User: The target is primosomal replication protein N from Burkholderiales.

Target sequence: MPAEASVNELTLSARWVERAALRYTPAGLPALDLTLEHCGEAVEAGKPRKVEMRIRAVAIGPLAQQLLGLPSESPALWSGFLAAARNGKGVVFHITGVSPAASPTST

Starting binder: GNSSYPSYQVPTLNVKRIVVLDKNKKEEVKKEKGTVSAKRLYELAKKYGDKYKKDGKAVLRVYTTDGKTYNVYLLHNDDTPDELPGVIIEEQQ

Predicted starting complex, target first:
């Protein structure tokens, strides 16, 4: 946990619904563009509401390669940070971690 | 739980020759034989493809020593949905 930096962290329950072809950054790192879909409920002004939305996301480095193996539309908990698109229009969710739906490992 | 990250090596191709595609005339990139990294392919694609950055067409064709052919597509940050520059490297069927 960064101690003195400003906070820019997003944790989002979502499934990927679109995935681009694997690409390589200028440094040669793998990069994978995704669209994540969140469906859930939130409390706003004391009232529950349903929330459905999609957000553009990118994973860079070894995580991009790992995500190629993730089955389509598998629910997961995605973590990362938000950054502006370079053209100034919109935001991109930069994924730094993913936790698939947890299963107990004890038998 | 330890939080160590493994080292990641940039993918490479074993190149026989590279041809530039995004011009009225095709030209061969000399000096690019043997092990060529994805990073180097981006550098070459950017060098030769800047004026064609918005077409979505392959900029390079890479012939490998094992007889395969790859197309290299340059992605610009000003024309992509997510603003991430780079290349796509796809085997031609």
């Amino acid at each position: 946990m960064p101690a003195e930096a400003s906070v820019n962290e997003l944790t989002l329950s979502a499934r990927w619904v679109e995935r681009a072809a694997l690409r390589y950054t200028p440094a040669g790192l793998p990069a994978l563009d995704l669209t994540l879909e969140h469906c859930g409920e939130a409390v706003e002004a004391g009232k529950p509401r349903k929330v459905e939305m999609r957000i553009r996301a990118v994973a860079i480095g070894p995580l991009a390669q790992q995500l190629l193996g993730l089955p389509s539309e598998s629910p997961a908990l995605w973590s990362g940070f938000l950054a502006a698109a370079r053209n100034g229009k919109g935001v991109v969710f930069h994924i730094t971690g993913v936790s698939p739906a947890a299963s107990p490992t004890s038998t | 739980g330890n939080s160590s990250y493994p080292s990641y090596q940039v993918p490479t191709l074993n190149v026989k020759r590279i041809v530039v595609l995004d011009k009225n005339k095709k030209e061969e990139v000399k000096k690019e034989k043997g092990t060529v990294s994805a990073k180097r392919l981006y550098e070459l694609a950017k060098k030769y493809g800047d004026k064609y950055k918005k077409d979505g067409k392959a900029v390079l064709r890479v012939y490998t020593t094992d007889g395969k052919t790859y197309n290299v597509y340059l992605l610009h940050n000003d024309d992509t949905p997510d603003e991430l520059p780079g290349v796509i490297i796809e085997e031609q069927q």

Model: All structures here are computed, so every effect on binding is a prediction, not a measurement.

User: What does A38G + L75G do to the binder?

Model: The modelled interaction gets much weaker. Helix residue A38 originally rests against target Y24 and G28, and strand residue L75 against target R23. The variant has no reliable placement on the target. Glycine removes both side chains and can loosen helices and strands, though either replacement could be responsible.

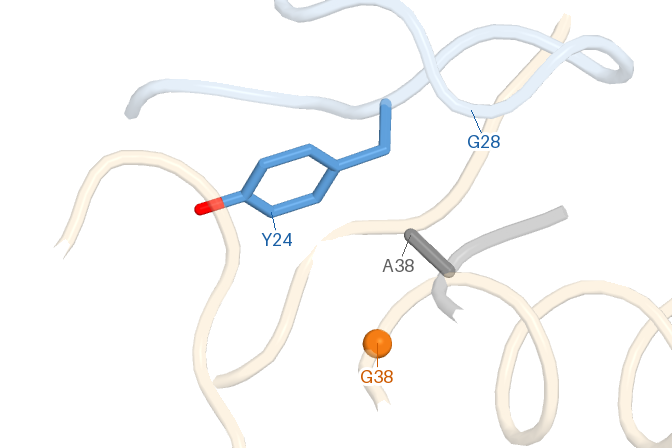
A38G near target Y24 and G28, with the old side chain gray, the new one orange and the target blue. These views use one predicted model apiece and draw its polar contacts as dashes; the text counts only contacts that most of the models share.

User: What about K39Y + L75V?

Model: Predicted binding is reduced. Helix position 39 still touches target A27, and V75 still meets target R23. The partners stay the same, so the contacts do not explain the drop.

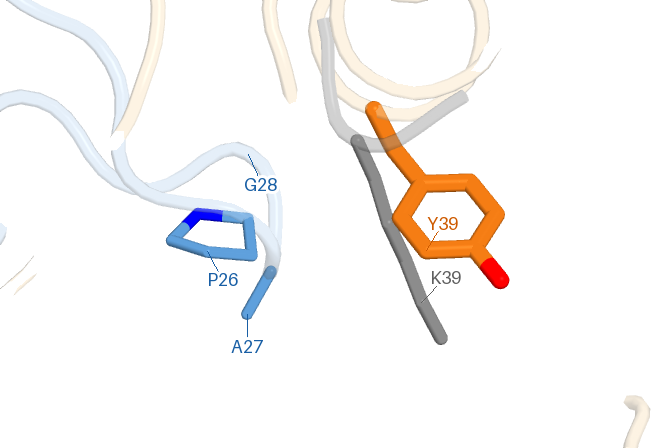
K39Y beside target P26, A27 and G28.

User: And E83W + E90L?

Model: The predicted effect is strongly negative. Loop residue E83 lies against target R86, while strand residue E90 only grazes target A21. With both acids made hydrophobic, no dependable complex emerges. Tryptophan may crowd the loop, but its effect is not isolated.

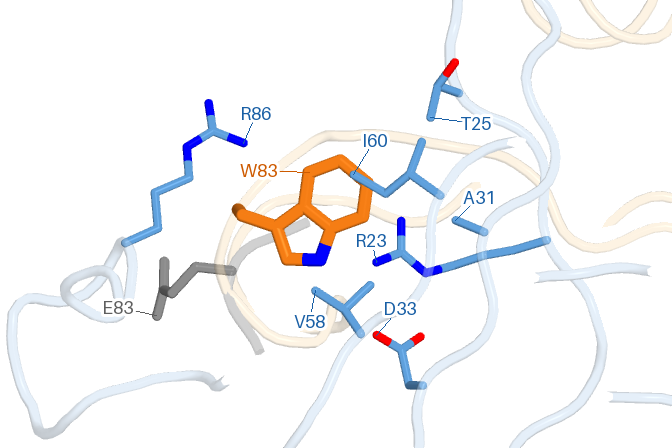
E83W with target residues including R23, D33 and R86.

User: How does P81V + E91L fare?

Model: The modelled interaction gets much stronger, making this the best design so far. Loop residue P81 only brushes target R56, whereas V81 contacts target D33 and V92 and hydrogen-bonds to D33 through its backbone. Valine has the backbone NH that proline lacks, which plausibly helps. Strand position 91 has no steady target contact before or after, but may contribute indirectly.

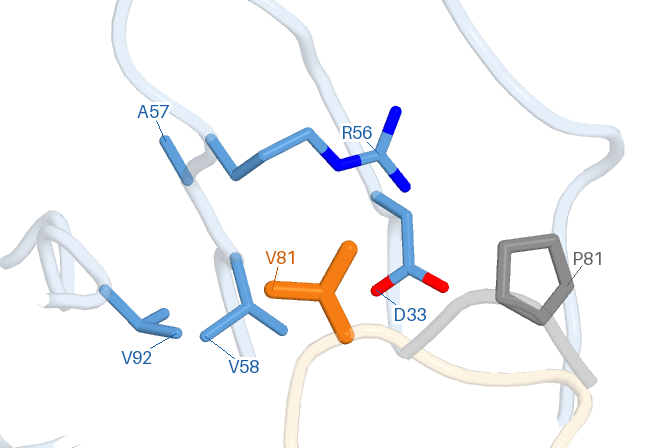
P81V near target D33, R56 and V92, with the old binder laid onto the new pose.

User: With those carried forward, what does T80W + E83I do?

Model: Predicted binding is sharply reduced. In the binder's loop, T80 leans on target R23, and E83 touches target R86 and hydrogen-bonds to its backbone. The variant finds no trustworthy pose. Larger or greasier side chains may fit poorly on this charged surface.

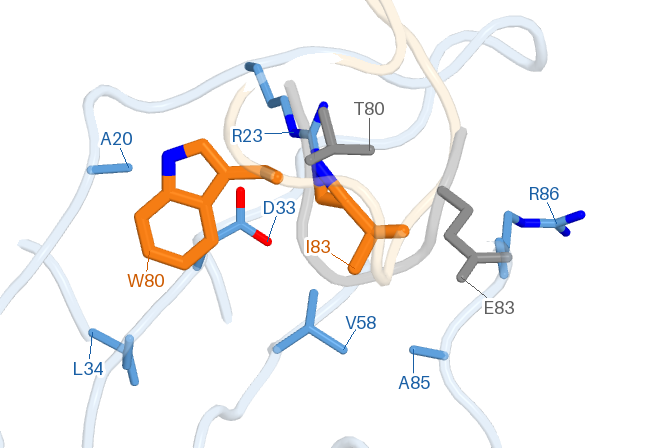
T80W + E83I with target residues including R23, D33 and R86.

User: What happens with N77D + I88M?

Model: The predicted effect is negative. Loop position 77 loses its faint touch on target R86, so the added negative charge finds no steady partner. Strand residue M88 meets target A21 and R23 just as isoleucine does. These small differences leave the cause unclear.

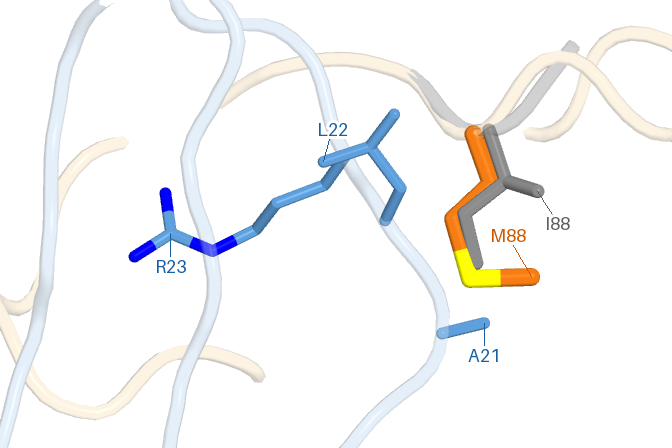
I88M beside target A21, L22 and R23.

User: And Y5Q + G86W?

Model: The modelled interaction weakens greatly. Loop residue Y5 lies against target P62, and strand residue G86 skims target Y24 and T25. The variant cannot be placed with confidence. Losing a ring against proline could matter, as could forcing tryptophan into a glycine's space.

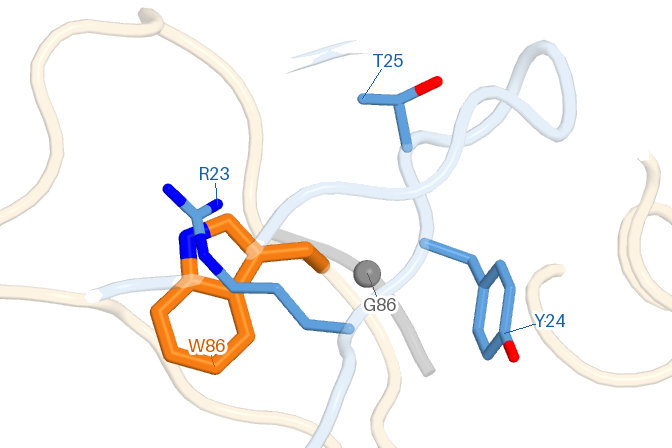
G86W beside target R23, Y24 and T25.

User: What comes of Y42L + L84F?

Model: Predicted binding is greatly reduced. Helix position 42 still meets target P26, but without an aromatic face. Loop residue L84 sits against target T25, whereas F84 only grazes target R23 and P26. Binder K39 also loses target A27, although binder E83 gains a backbone hydrogen bond to target R86. The fit around this target loop seems to suffer.

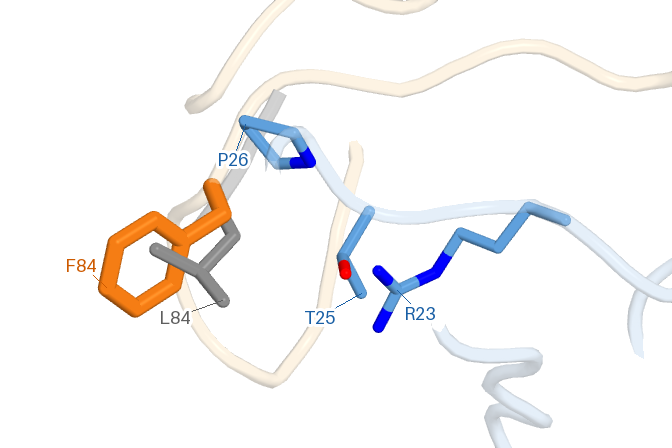
L84F near target R23, T25 and P26.

User: What about V81I alone?

Model: Predicted binding is essentially unchanged, so valine stays. Isoleucine keeps the backbone hydrogen bond to target D33 and the contacts with D33 and V92, and also reaches target R56. The extra carbon appears to fit without adding much.

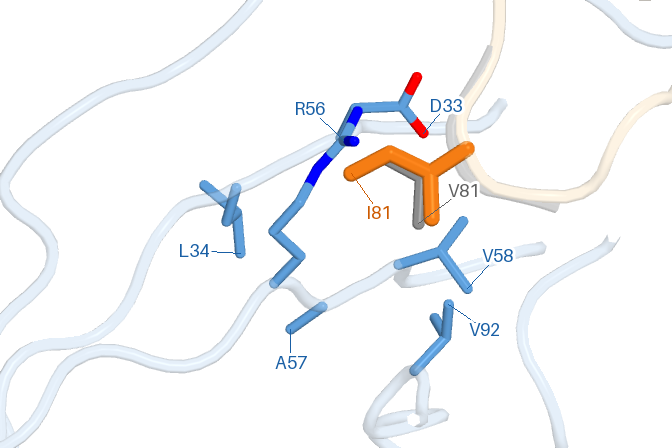
V81I with target residues including D33, R56 and V92.

User: How does Q9F + V87I do?

Model: Predicted binding is improved, and this becomes the best design so far. Loop residue Q9 has no steady partner, but F9 settles against target L29 and P62, a nonpolar patch suited to a ring. Strand position 87 keeps its backbone pairing with target Y24, and isoleucine adds packing against that residue. Either replacement, or both, could supply the gain.

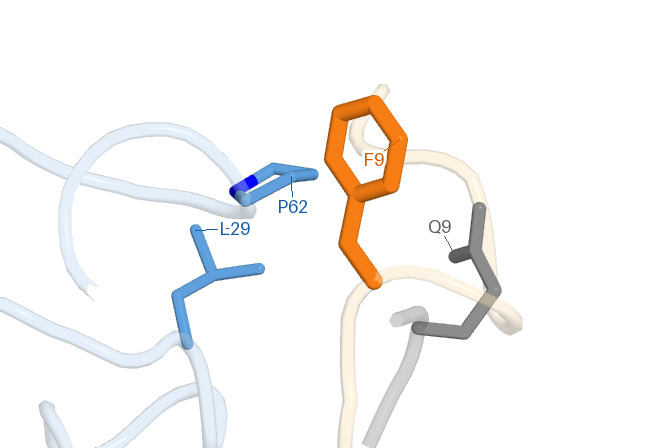
Q9F beside target L29 and P62.

User: Building on that, what does Y42M + L84P do?

Model: The predicted effect is negative and large. Binder M42 still touches target P26, while position 84 shifts from target T25 to P26. Farther off, binder F9 loses target L29 and P62, and binder V10 loses target G28. Both variants replacing Y42 and L84 fare badly, but neither shows which residue matters more.

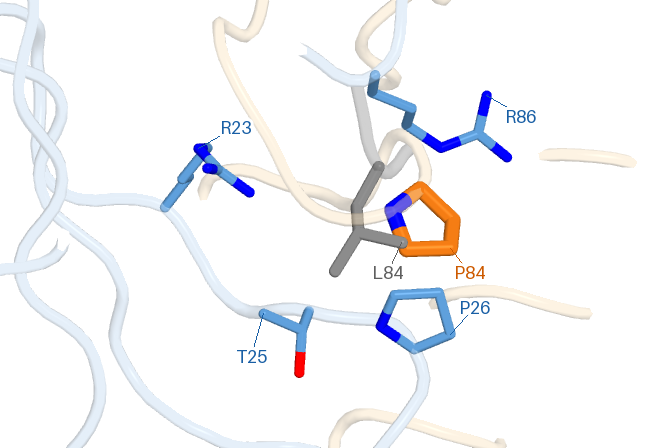
L84P near target R23, T25, P26 and R86.

User: And I88E?

Model: The predicted effect is about neutral, and I88 is kept. Glutamate lies against target R23 as isoleucine does, with no salt bridge despite the opposite charges. Binder F9 loses target L29, apparently at little cost.

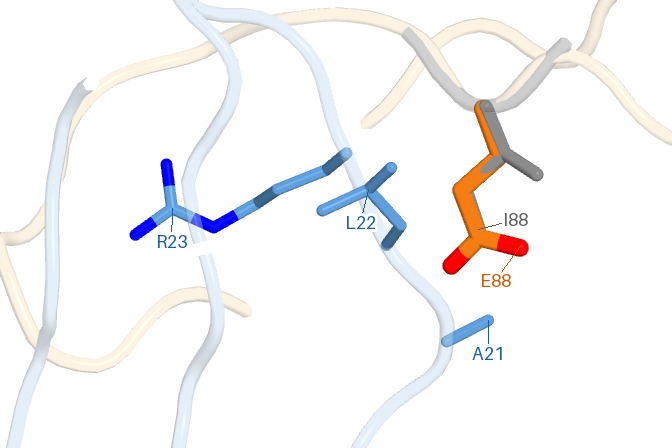
I88E beside target A21, L22 and R23.

User: What does V10Q do?

Model: It makes the modelled interaction far weaker. Loop residue V10 rests on target G28, but glutamine makes no lasting contact. Binder F9 also loses target L29, and binder V81 loses target R56 and A57. A compact nonpolar group against that glycine probably helps seat the wider interface.

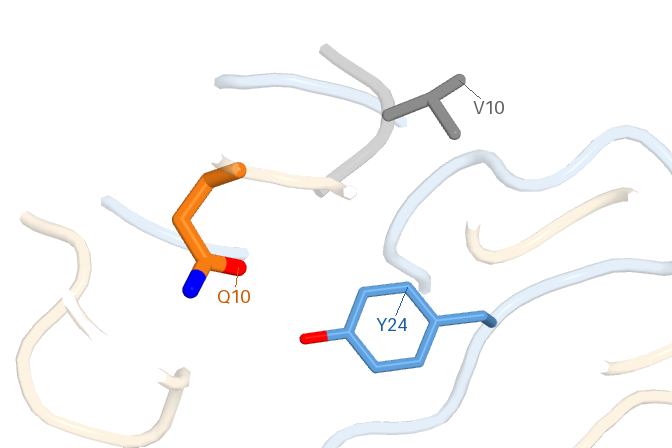
V10Q near target Y24, with the old binder laid onto the new pose.

User: What about D79Y + P85M?

Model: Predicted binding is heavily reduced. Loop position 79 loses its slight contact with target D33. Binder M85 touches target P26 as proline does and adds a backbone hydrogen bond to target R23, but the pose shifts. Binder V81 loses its hydrogen bond to target D33, and binder T80 and F9 leave target R23 and L29, respectively. Proline's rigidity may help hold the loop in position.

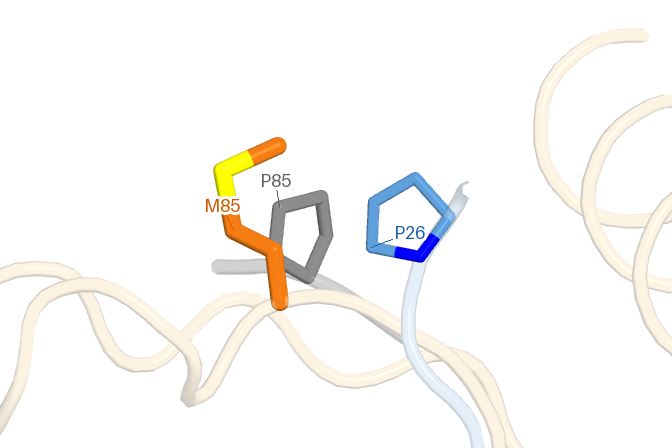
P85M beside target P26.

User: And P85R + I89A?

Model: The modelled interaction is much weaker, with no credible pose. Binder P85 normally lies against target P26, and strand residue I89 against target Y24. Arginine gives up the loop's rigid ring and alanine trims a nonpolar contact, so both are plausible causes.

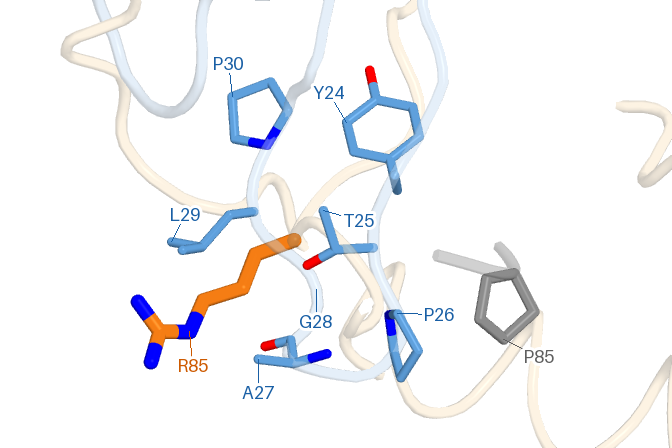
P85R near target Y24, T25 and P26, with the variant laid onto the earlier design's pose.

User: How does T80Q + E83S fare?

Model: The predicted effect is negative. Binder T80 touches target R23, while E83 contacts target R86 and N87 and hydrogen-bonds to N87. Neither new residue holds a steady contact. Binder L84 and P85 pick up target R23, and P85 also reaches target R86, but binder V81 loses target D33 and R56. The loop seems to settle less favorably.

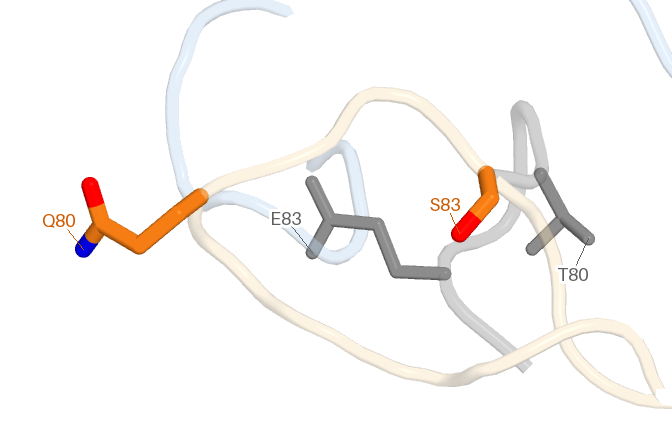
T80Q + E83S, with the old binder laid onto the new pose and no target residue close enough to draw.

User: What happens with E83G?

Model: The modelled interaction gets stronger, so the replacement is kept. Glycine gives up glutamate's hydrogen bonds to target N87 and only brushes target R86 and N87, and binder F9 loses target L29. However, binder N77 and T80 gain backbone hydrogen bonds to target N87, and binder D82 pairs backbone to backbone with target R86. Glycine's small size and flexibility probably let its neighbors approach, a benefit not seen in the variants carrying tryptophan, isoleucine or serine here.

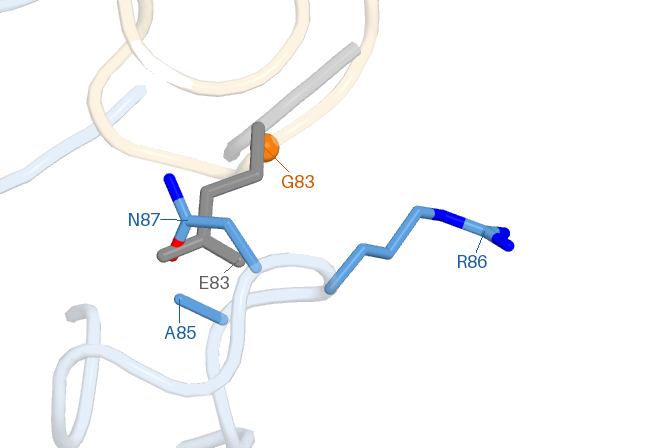
E83G near target A85, R86 and N87.

User: Which design is best overall, and what does this target want?

Model: The best combines Q9F + P81V + E83G + V87I + E91L, and its predicted binding is greatly improved over the start, with a confidently modelled interface.

Final binder: GNSSYPSYFVPTLNVKRIVVLDKNKKEEVKKEKGTVSAKRLYELAKKYGDKYKKDGKAVLRVYTTDGKTYNVYLLHNDDTVDGLPGIIIELQQ

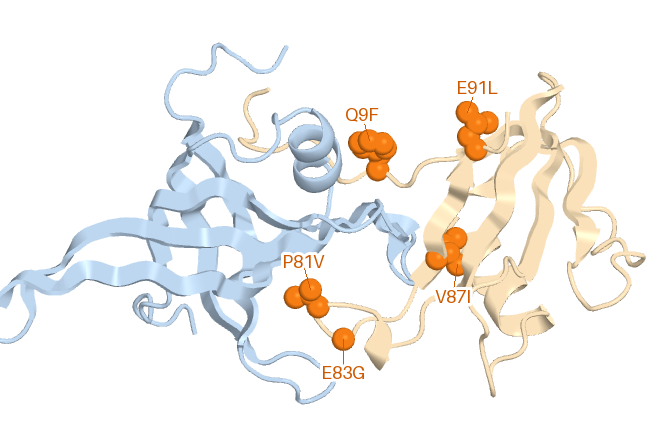
The whole final complex, with the target pale blue, the binder pale orange and side chains that differ from the start as orange spheres.

The predictions favor nonpolar and aromatic cover for the target stretch from Y24 to G28. Binder I87 pairs with the backbone of target Y24, surrounded by P11, A38 and I89. Binder Y42 and P85 meet target P26, L84 meets target T25, and compact V10 sits on target G28. Nearby, the rings of binder Y8 and F9 cover target P62.

On the charged side, the predictions favor backbone hydrogen bonds: valine or isoleucine at binder position 81 against target D33, and glycine at 83, which appears to let its neighbors bond with target R86 and N87. Binder D82 forms a salt bridge with target R23, flanked by L75, T80 and the more tolerant position 88.

The predictions argue against glutamine at binder position 10. Less certainly, because these replacements come in pairs, they disfavor bulky residues at 80, 83 and 86, shrinking A38, L75 or I89, and replacing Y42, L84 or P85.